Fitting a helical minibinder to a bacterial sulfite oxidase

A patch of leucine, methionine and phenylalanine, bordered by amides and charges of both signs, poses a double problem for a binder: it must cover the nonpolar surface without leaving the polar groups short of partners. Such a site, formed mostly by helices, was the target here, on sulfite oxidase from Candidatus Kryptonia.

Target sequence, possibly one domain of the protein: MPFFIVQHRHESNNCPAKNPELGQMLLKHLASAKDYKIEIKSEGVVDGSHRLFLFVESESRENVENFMKPFSQFGEVEILSASLCESVVERGGC

Starting minibinder, 85 residues: NNHEKLLSPKEALKLSKLLKKKIDRLARRILKKSKSPSKKQIARDAVKVARRLARRVKSGKDSKRKVNFMIKIMAFLMMMLEGMN

Modelled complex:
Amino acid sequence: MPFFIVQHRHESNNCPAKNPELGQMLLKHLASAKDYKIEIKSEGVVDGSHRLFLFVESESRENVENFMKPFSQFGEVEILSASLCESVVERGGC
Amino acid sequence: NNHEKLLSPKEALKLSKLLKKKIDRLARRILKKSKSPSKKQIARDAVKVARRLARRVKSGKDSKRKVNFMIKIMAFLMMMLEGMN
């Protein structure tokens, strides 16, 4: 299944976490990933830099784009096709 | 100098009304059609938050920057509900 590394970056003055209600809606959105046909393997925010990273599996980039569309209201979204390290080693190349 | 351009109070009020209307419509569709209790609860929560934010924008008591942030929240809610349909 295709694998993606996703980054969302926002400025400190646009941080969704500053509003508790938005923060809860954001967490509920992340929990709804399977409804978008994606599986979040891991996620986290880099302390102090307002960058959210998601490591996801999905059949298509379009599903990931649709999932991340709401985040564009607060800043940039970058979606990178990627491979697990094990997969890279098994095939002998990046 | 890289600051995002802020909506005027008049523009923000107009957009808040439009966003609330779209959120209400999307939520009604989810509540009618969805078999997922979690999707239904998200829709109800989004309507509640949007109603509160729209009332704050209409009141005119918040700063221009804070009003614009509230508009971004409402846009997020709308896009989230759009993706659930």

All structures and outcomes described here were computational predictions, and none was measured in a laboratory. The starting binder met the target through its second and third helices. Each step introduced mutations into the current lead, the best binder so far.

Step 1 combined D45K, A46L, V49R and R65Y. On helix 2, D45 had formed a salt bridge with target K28 and rested against M25, while V49 lay against target E21. A46 and R65 had only grazed the target. Predicted binding was much weaker, and no reliable complex emerged. Placing lysine opposite target K28 may have turned attraction into repulsion, although the other mutations could have contributed.

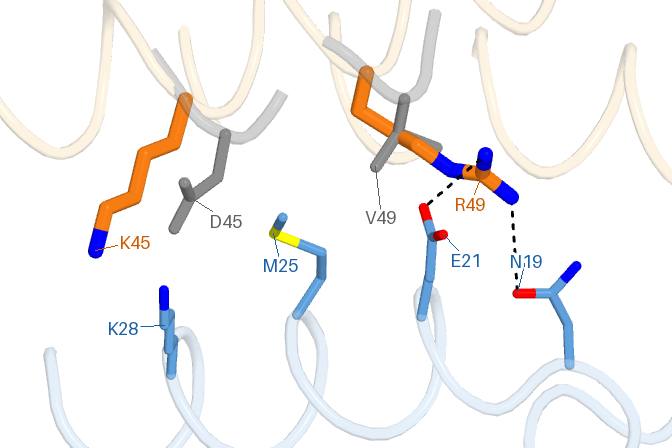
V49R and D45K are shown near target E21, M25 and K28, with old side chains gray, new ones orange and target residues blue. These views use one predicted model apiece and draw its polar contacts as dashes; the text follows the consensus of the predictions, so the two can differ.

Step 2 introduced R25K, K39R and F69R. R25 had no lasting contact, K39 lay against target D35, and F69 on helix 3 touched target N14, C15 and F74. The variant was predicted to bind more weakly. R39 gained a salt bridge with target D35, and R69 hydrogen-bonded to the target backbone at N14 and C15, but these polar contacts apparently did not repay the lost aromatic packing.

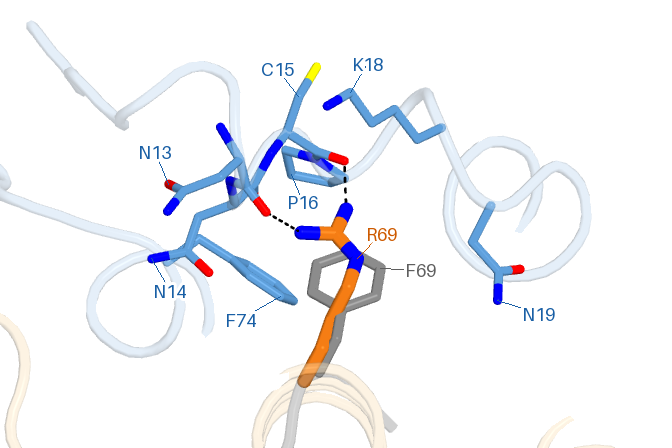
F69R is shown with target N14, C15 and F74.

In step 3 the mutations were D45H, R52H, R65L and F76Y. D45 and R52 had paired with target K28 and E21, R65 had brushed target N13, and F76 had sat among target L22, L26, P70 and F74. Modelled binding became far weaker, with no dependable pose. Removing both salt bridges while bringing a hydroxyl to a nonpolar patch was a plausible cause.

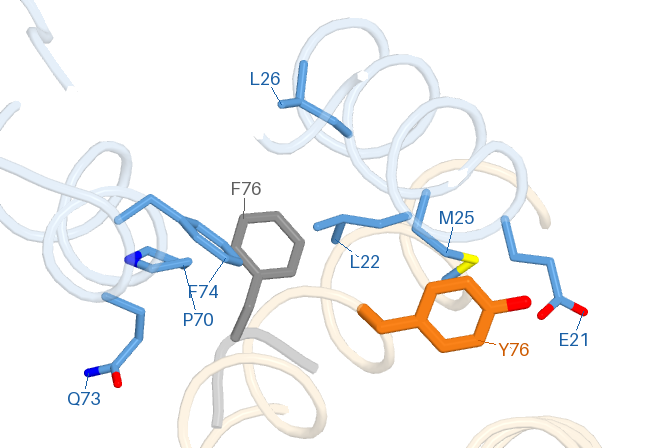
F76Y, laid onto the earlier design's pose, is shown with target L22, L26, P70 and F74.

Step 4 made E4L, I42A and F76I. E4 had grazed target N14, I42 had leaned on target K28, and F76 had covered the nonpolar patch. Predicted binding was essentially unchanged, so the starting design remained the current lead. The binder shifted: I76 met target M25 and Q73, A42 made no lasting contact, and D45 lost its salt bridge. New contacts, from S38 to target D35 and from F69 to target N19 and L22, may have compensated.

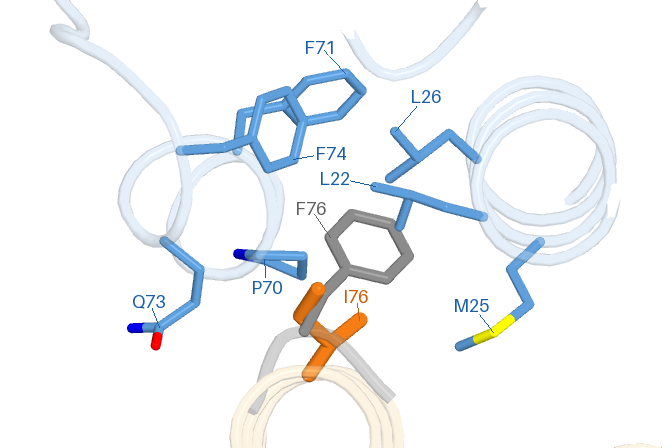
F76I is shown with target L22, M25, Q73 and F74.

Step 5 paired A46M with L77K. Both old residues faced target M25, L77 closely and A46 only marginally. Much weaker binding was predicted, and the binder could not be placed with confidence. Burying a charge beside methionine would be costly, and the larger residue 46 might have crowded the same space.

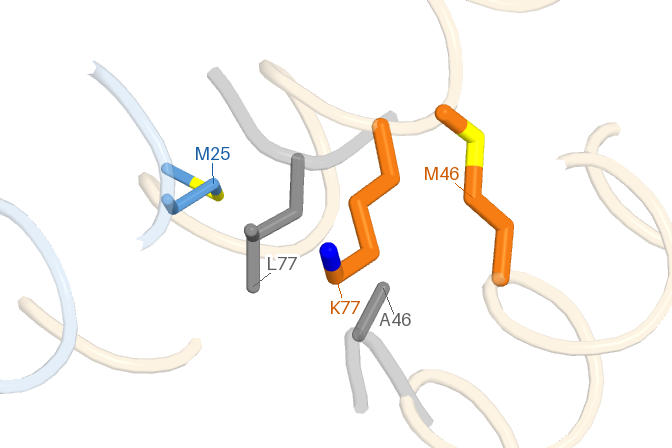
L77K and A46M are shown beside target M25.

Step 6 tested E4Q and K72R, where E4 had skimmed target N14 and K72 had rested on target F74. Computed binding stayed about level. R72 kept that contact and added a hydrogen bond to the backbone of target Q73, which perhaps offered little over bonding to water.

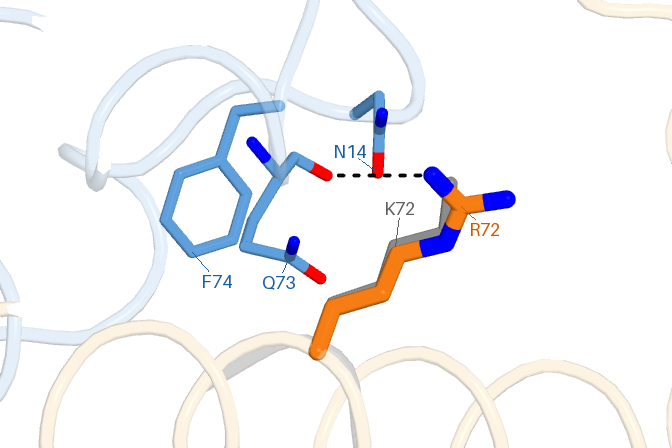
K72R is shown with target N14, Q73 and F74.

Step 7 brought A50F, I73L, A75I and G83A. A50 had no regular partner, I73 touched target N19 and L22, A75 touched target Q73, and G83 just reached target Y36. Predicted binding weakened. L73 and I75 kept the same partners and A83 settled against target Y36, so the contacts did not explain the loss.

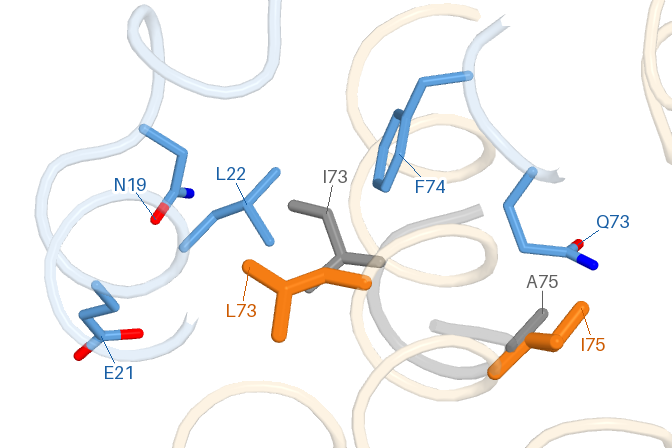
I73L and A75I are shown with target N19, L22 and Q73.

Step 8 combined K39E, R52Q and F69I. The old residues had engaged target D35, target E21 and the target's N14, C15 and F74, respectively. The prediction was for far weaker binding. E39 put a negative charge close to target D35, Q52 could not keep the salt bridge, and I69 scarcely reached the target. Each was a credible source of harm.

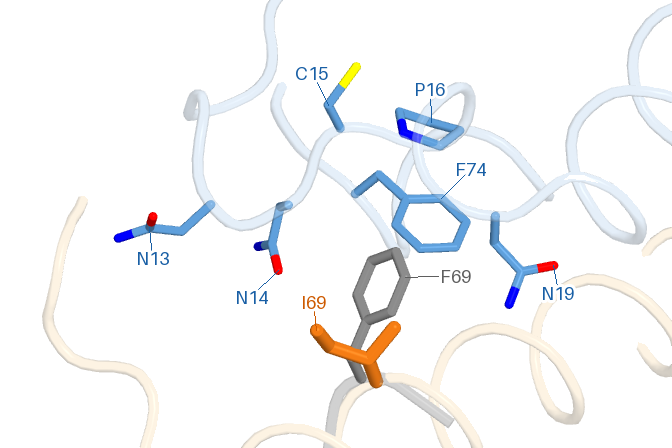
F69I is shown with target N13, N14, C15 and F74.

Step 9 made I42K, F69L, I73L and F76L. I42 had rested on target K28, and the other three had covered a surface including target L22 and F74. Expected binding was much weaker, and no trustworthy pose was found. Leucine preserves hydrophobicity but not shape, which may have mattered, as may repulsion between K42 and target K28.

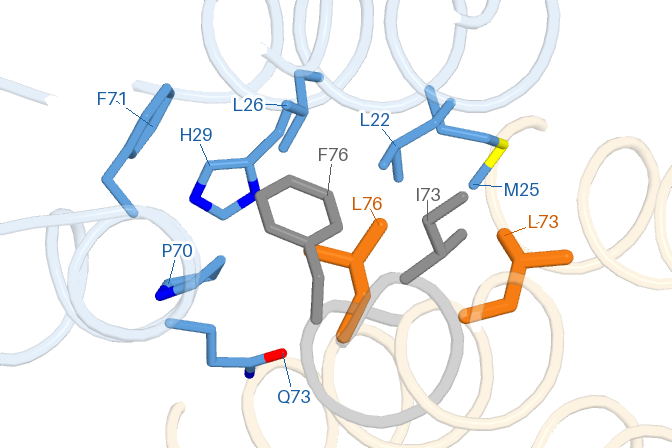
F76L and I73L are shown with target L22, M25, L26 and P70.

Step 10 introduced D45E, R52N and R65H, altering the partners of target K28 and E21 and a glancing contact with target N13. Predicted binding fell sharply, leaving no reliable structure to inspect. Since D45E preserved charge, loss of the R52 salt bridge was a reasonable suspect, though glutamate's extra length could also have interfered.

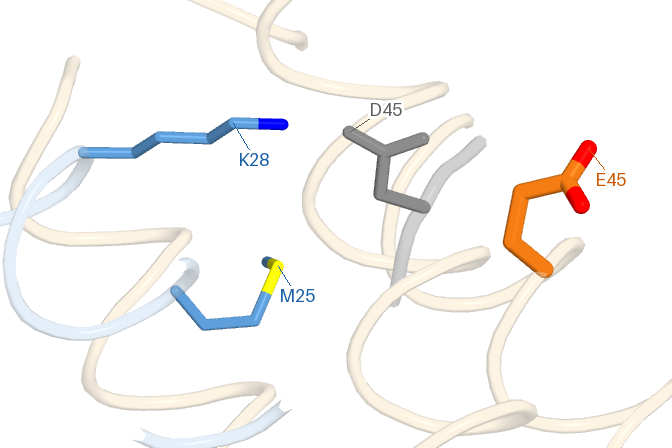
D45E, laid onto the earlier design's pose, is shown with target M25 and K28.

In step 11, F76I, M79Y and M80H changed helix 3. F76 had covered the nonpolar patch, M79 had touched target K69, P70 and Q73, and M80 had touched target M25 and H29. Binding was computed to be far weaker, with the pose uncertain. F76I had been tolerated in step 4, which pointed toward the rings introduced at 79 and 80, or toward the combination.

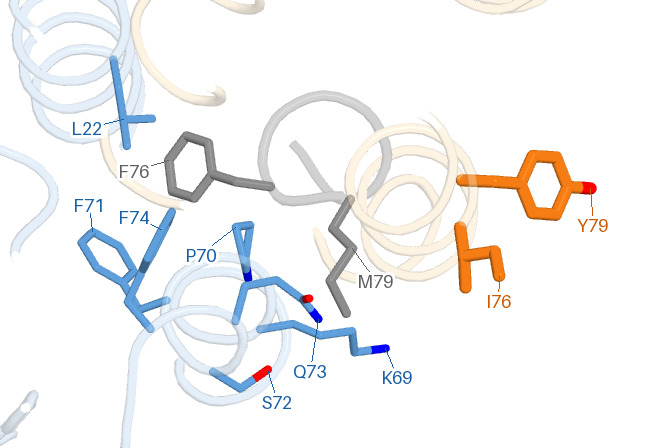
F76I and M79Y, laid onto the earlier design's pose, are shown with target K69, P70, Q73 and F74.

Step 12 paired R52V with F69E, replacing the partner of target E21 and the ring against target N14, C15 and F74. Weaker binding was predicted. Both positions largely disengaged, K72 left target F74, and binder E4 came near the like-charged target E11. Losing a salt bridge together with nonpolar packing probably accounted for the decline.

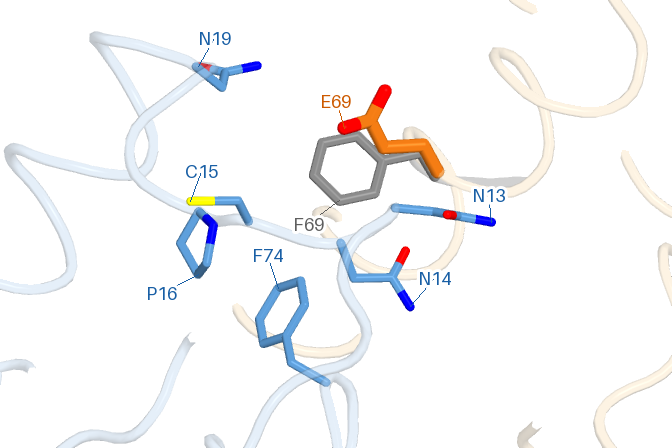
F69E is shown with target N13, N14, C15 and F74.

Step 13 made H3N, S8T, D24L and M79L. Of the old residues, only M79 had steady contacts, with target K69, P70 and Q73. Predicted binding hardly moved, and the starting design was retained. L79 touched the same residues, suggesting that leucine could stand in for methionine here.

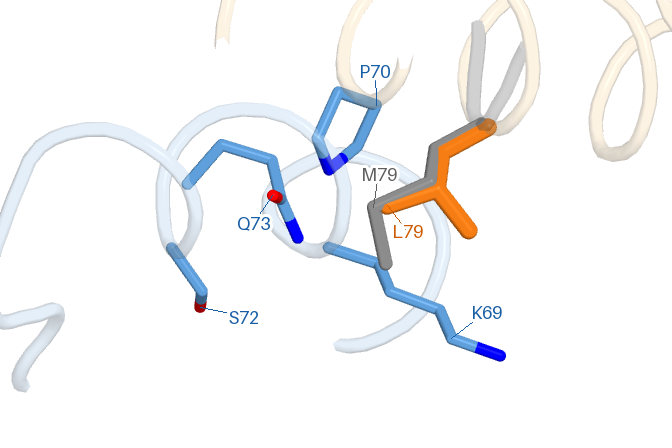
M79L is shown with target K69, P70 and Q73.

Step 14 tested D62E and R65E. D62 lay in a loop without a target partner, and R65 only brushed target N13. There was no appreciable change in modelled binding. Neither glutamate held a contact, so position 65 seemed peripheral enough to accept a charge reversal.

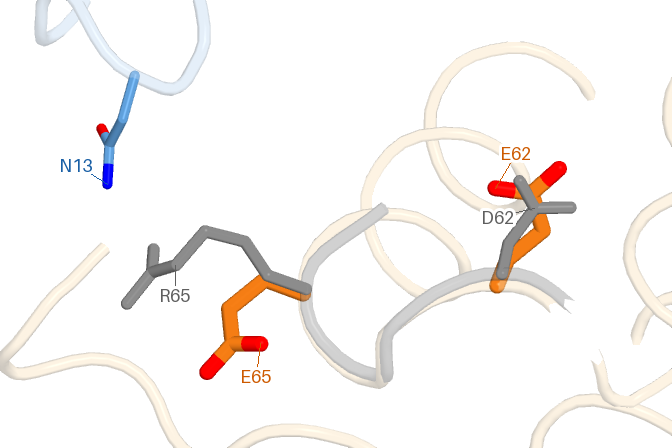
R65E and D62E are shown with target N13.

Step 15 combined K39A, Q41E, A75Y and M79L. K39 had touched target D35, Q41 had no steady partner, A75 had touched target Q73, and M79 had lain across target K69, P70 and Q73. Predicted binding was stronger, and all four mutations passed into the current lead. E41 formed a new salt bridge with target K28, A39 drew away from target D35, and Y75 and L79 kept the existing partners. The added charge pair was an attractive explanation, but it was not tested alone.

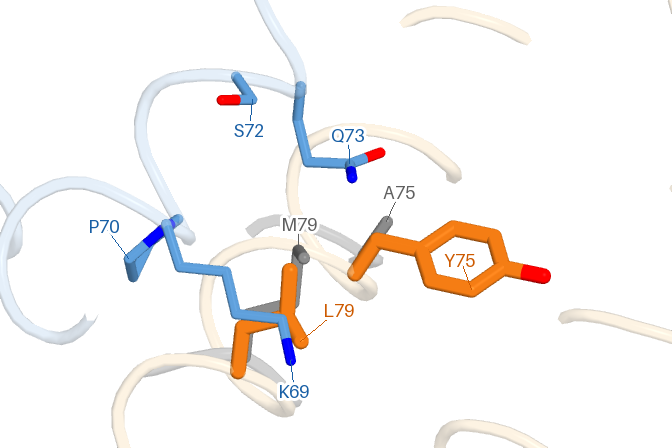
M79L and A75Y are shown with target K69, P70 and Q73.

Step 16 applied N2H, R25K, Y75M and L79M to this design. N2 had grazed target E11, R25 was unengaged, and Y75 and L79 shared target Q73, with L79 also on target K69 and P70. The variant roughly matched the current lead in predicted binding and was not kept. Both methionines preserved those contacts, suggesting that the previous gain had not depended specifically on tyrosine and leucine.

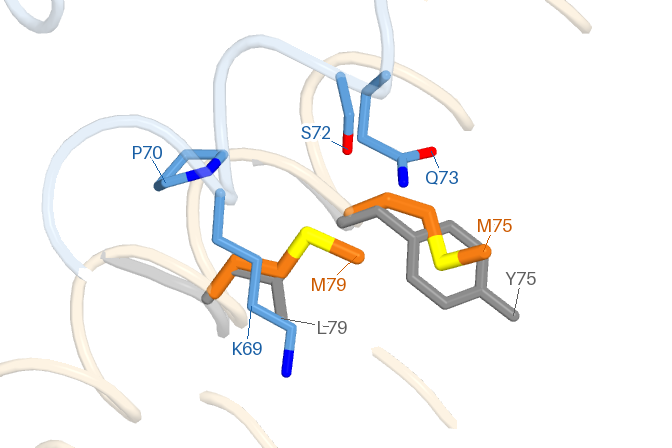
L79M and Y75M are shown with target K69, P70 and Q73.

Step 17 introduced A39G, F69Y, I73L and L79P. A39 had skimmed target D35, F69 had touched target N14 and F74, I73 target N19 and L22, and L79 target K69, P70 and Q73. Computed binding was much weaker. Y69 traded its packing for a hydrogen bond to the backbone of target C15, while K72 and Y75 lost their hold on target F74 and Q73. P79 kept its neighbors, but proline and glycine both tend to destabilize helices and may have done so here.

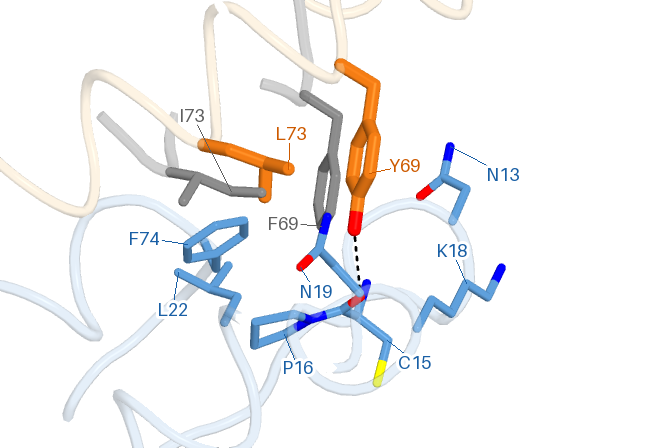
F69Y and I73L are shown with target C15, N19, L22 and F74.

Step 18 made A50Q, F76I and L79D. A50 had no lasting contact, F76 sat among target L22, L26, P70 and F74, and L79 lay on target K69, P70 and Q73. Stronger binding was predicted, and this variant became the current lead. I76 touched target L22, Q73 and F74, while D79 kept leucine's partners and added a hydrogen bond to target Q73. Elsewhere, S38 bonded to target D35 and M80 reached target L26. Aspartate plausibly suited an edge bearing lysine and glutamine, although its contribution was not isolated.

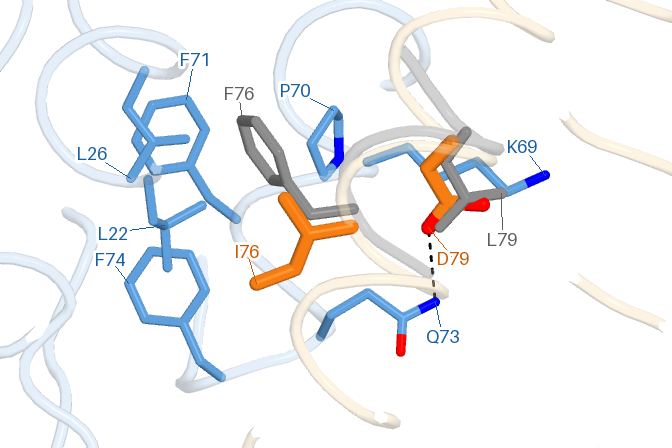
F76I and L79D are shown with target L22, K69, P70, Q73 and F74.

Step 19 paired K66I with N85Q, at two positions without steady target contacts. Predicted binding grew stronger, and both mutations were kept. I66 remained unengaged, but the terminal Q85 lay against target K37, hydrogen-bonded to target N63 and made a backbone-to-backbone hydrogen bond with target D35. Contacts around binder S34, S36 and S38 also rearranged. Glutamine's longer reach may have anchored the chain end, though an indirect effect of I66 could not be excluded.

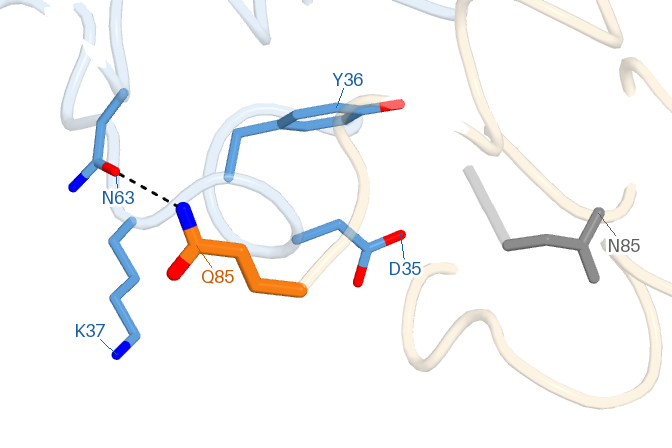
N85Q is shown with target D35, Y36, K37 and N63, with the old binder laid onto the new pose.

The design from step 19 was the best overall, with far stronger predicted binding than the start and a confidently modelled interface. It carried K39A, Q41E, A50Q, K66I, A75Y, F76I, M79D and N85Q.

Final sequence: NNHEKLLSPKEALKLSKLLKKKIDRLARRILKKSKSPSAKEIARDAVKVQRRLARRVKSGKDSKRIVNFMIKIMYILMDMLEGMQ

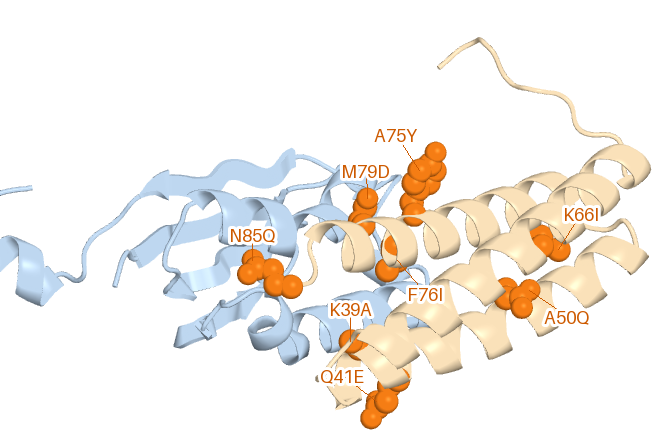
The whole final complex is shown with the target pale blue, the binder pale orange and side chains that differ from the start as orange spheres.

Taken together, the predictions favored a nonpolar center on helix 3 and matched charges on helix 2. In the final design, binder F69, I73 and I76 together covered target L22, M25, L26 and F74. Position 76 accepted phenylalanine or isoleucine, whereas every variant that replaced F69 or R52 fared worse, always in company with other mutations. On helix 2, the favored arrangement placed acids at 41 and 45 opposite target K28, and arginine at 52 opposite target E21.

Around that center, the predictions favored polar contacts: D79 and E82 near target K69, serines at 34 and 38 bonding to target D35 and the nearby backbone, and glutamine at 85 reaching target N63. They argued against like charges facing target K28 or D35, lysine or histidine at 77 or 80 beside target M25, and proline within helix 3. Added hydrogen bonds accompanied stronger predicted binding only where the nonpolar center and the salt bridges were also preserved.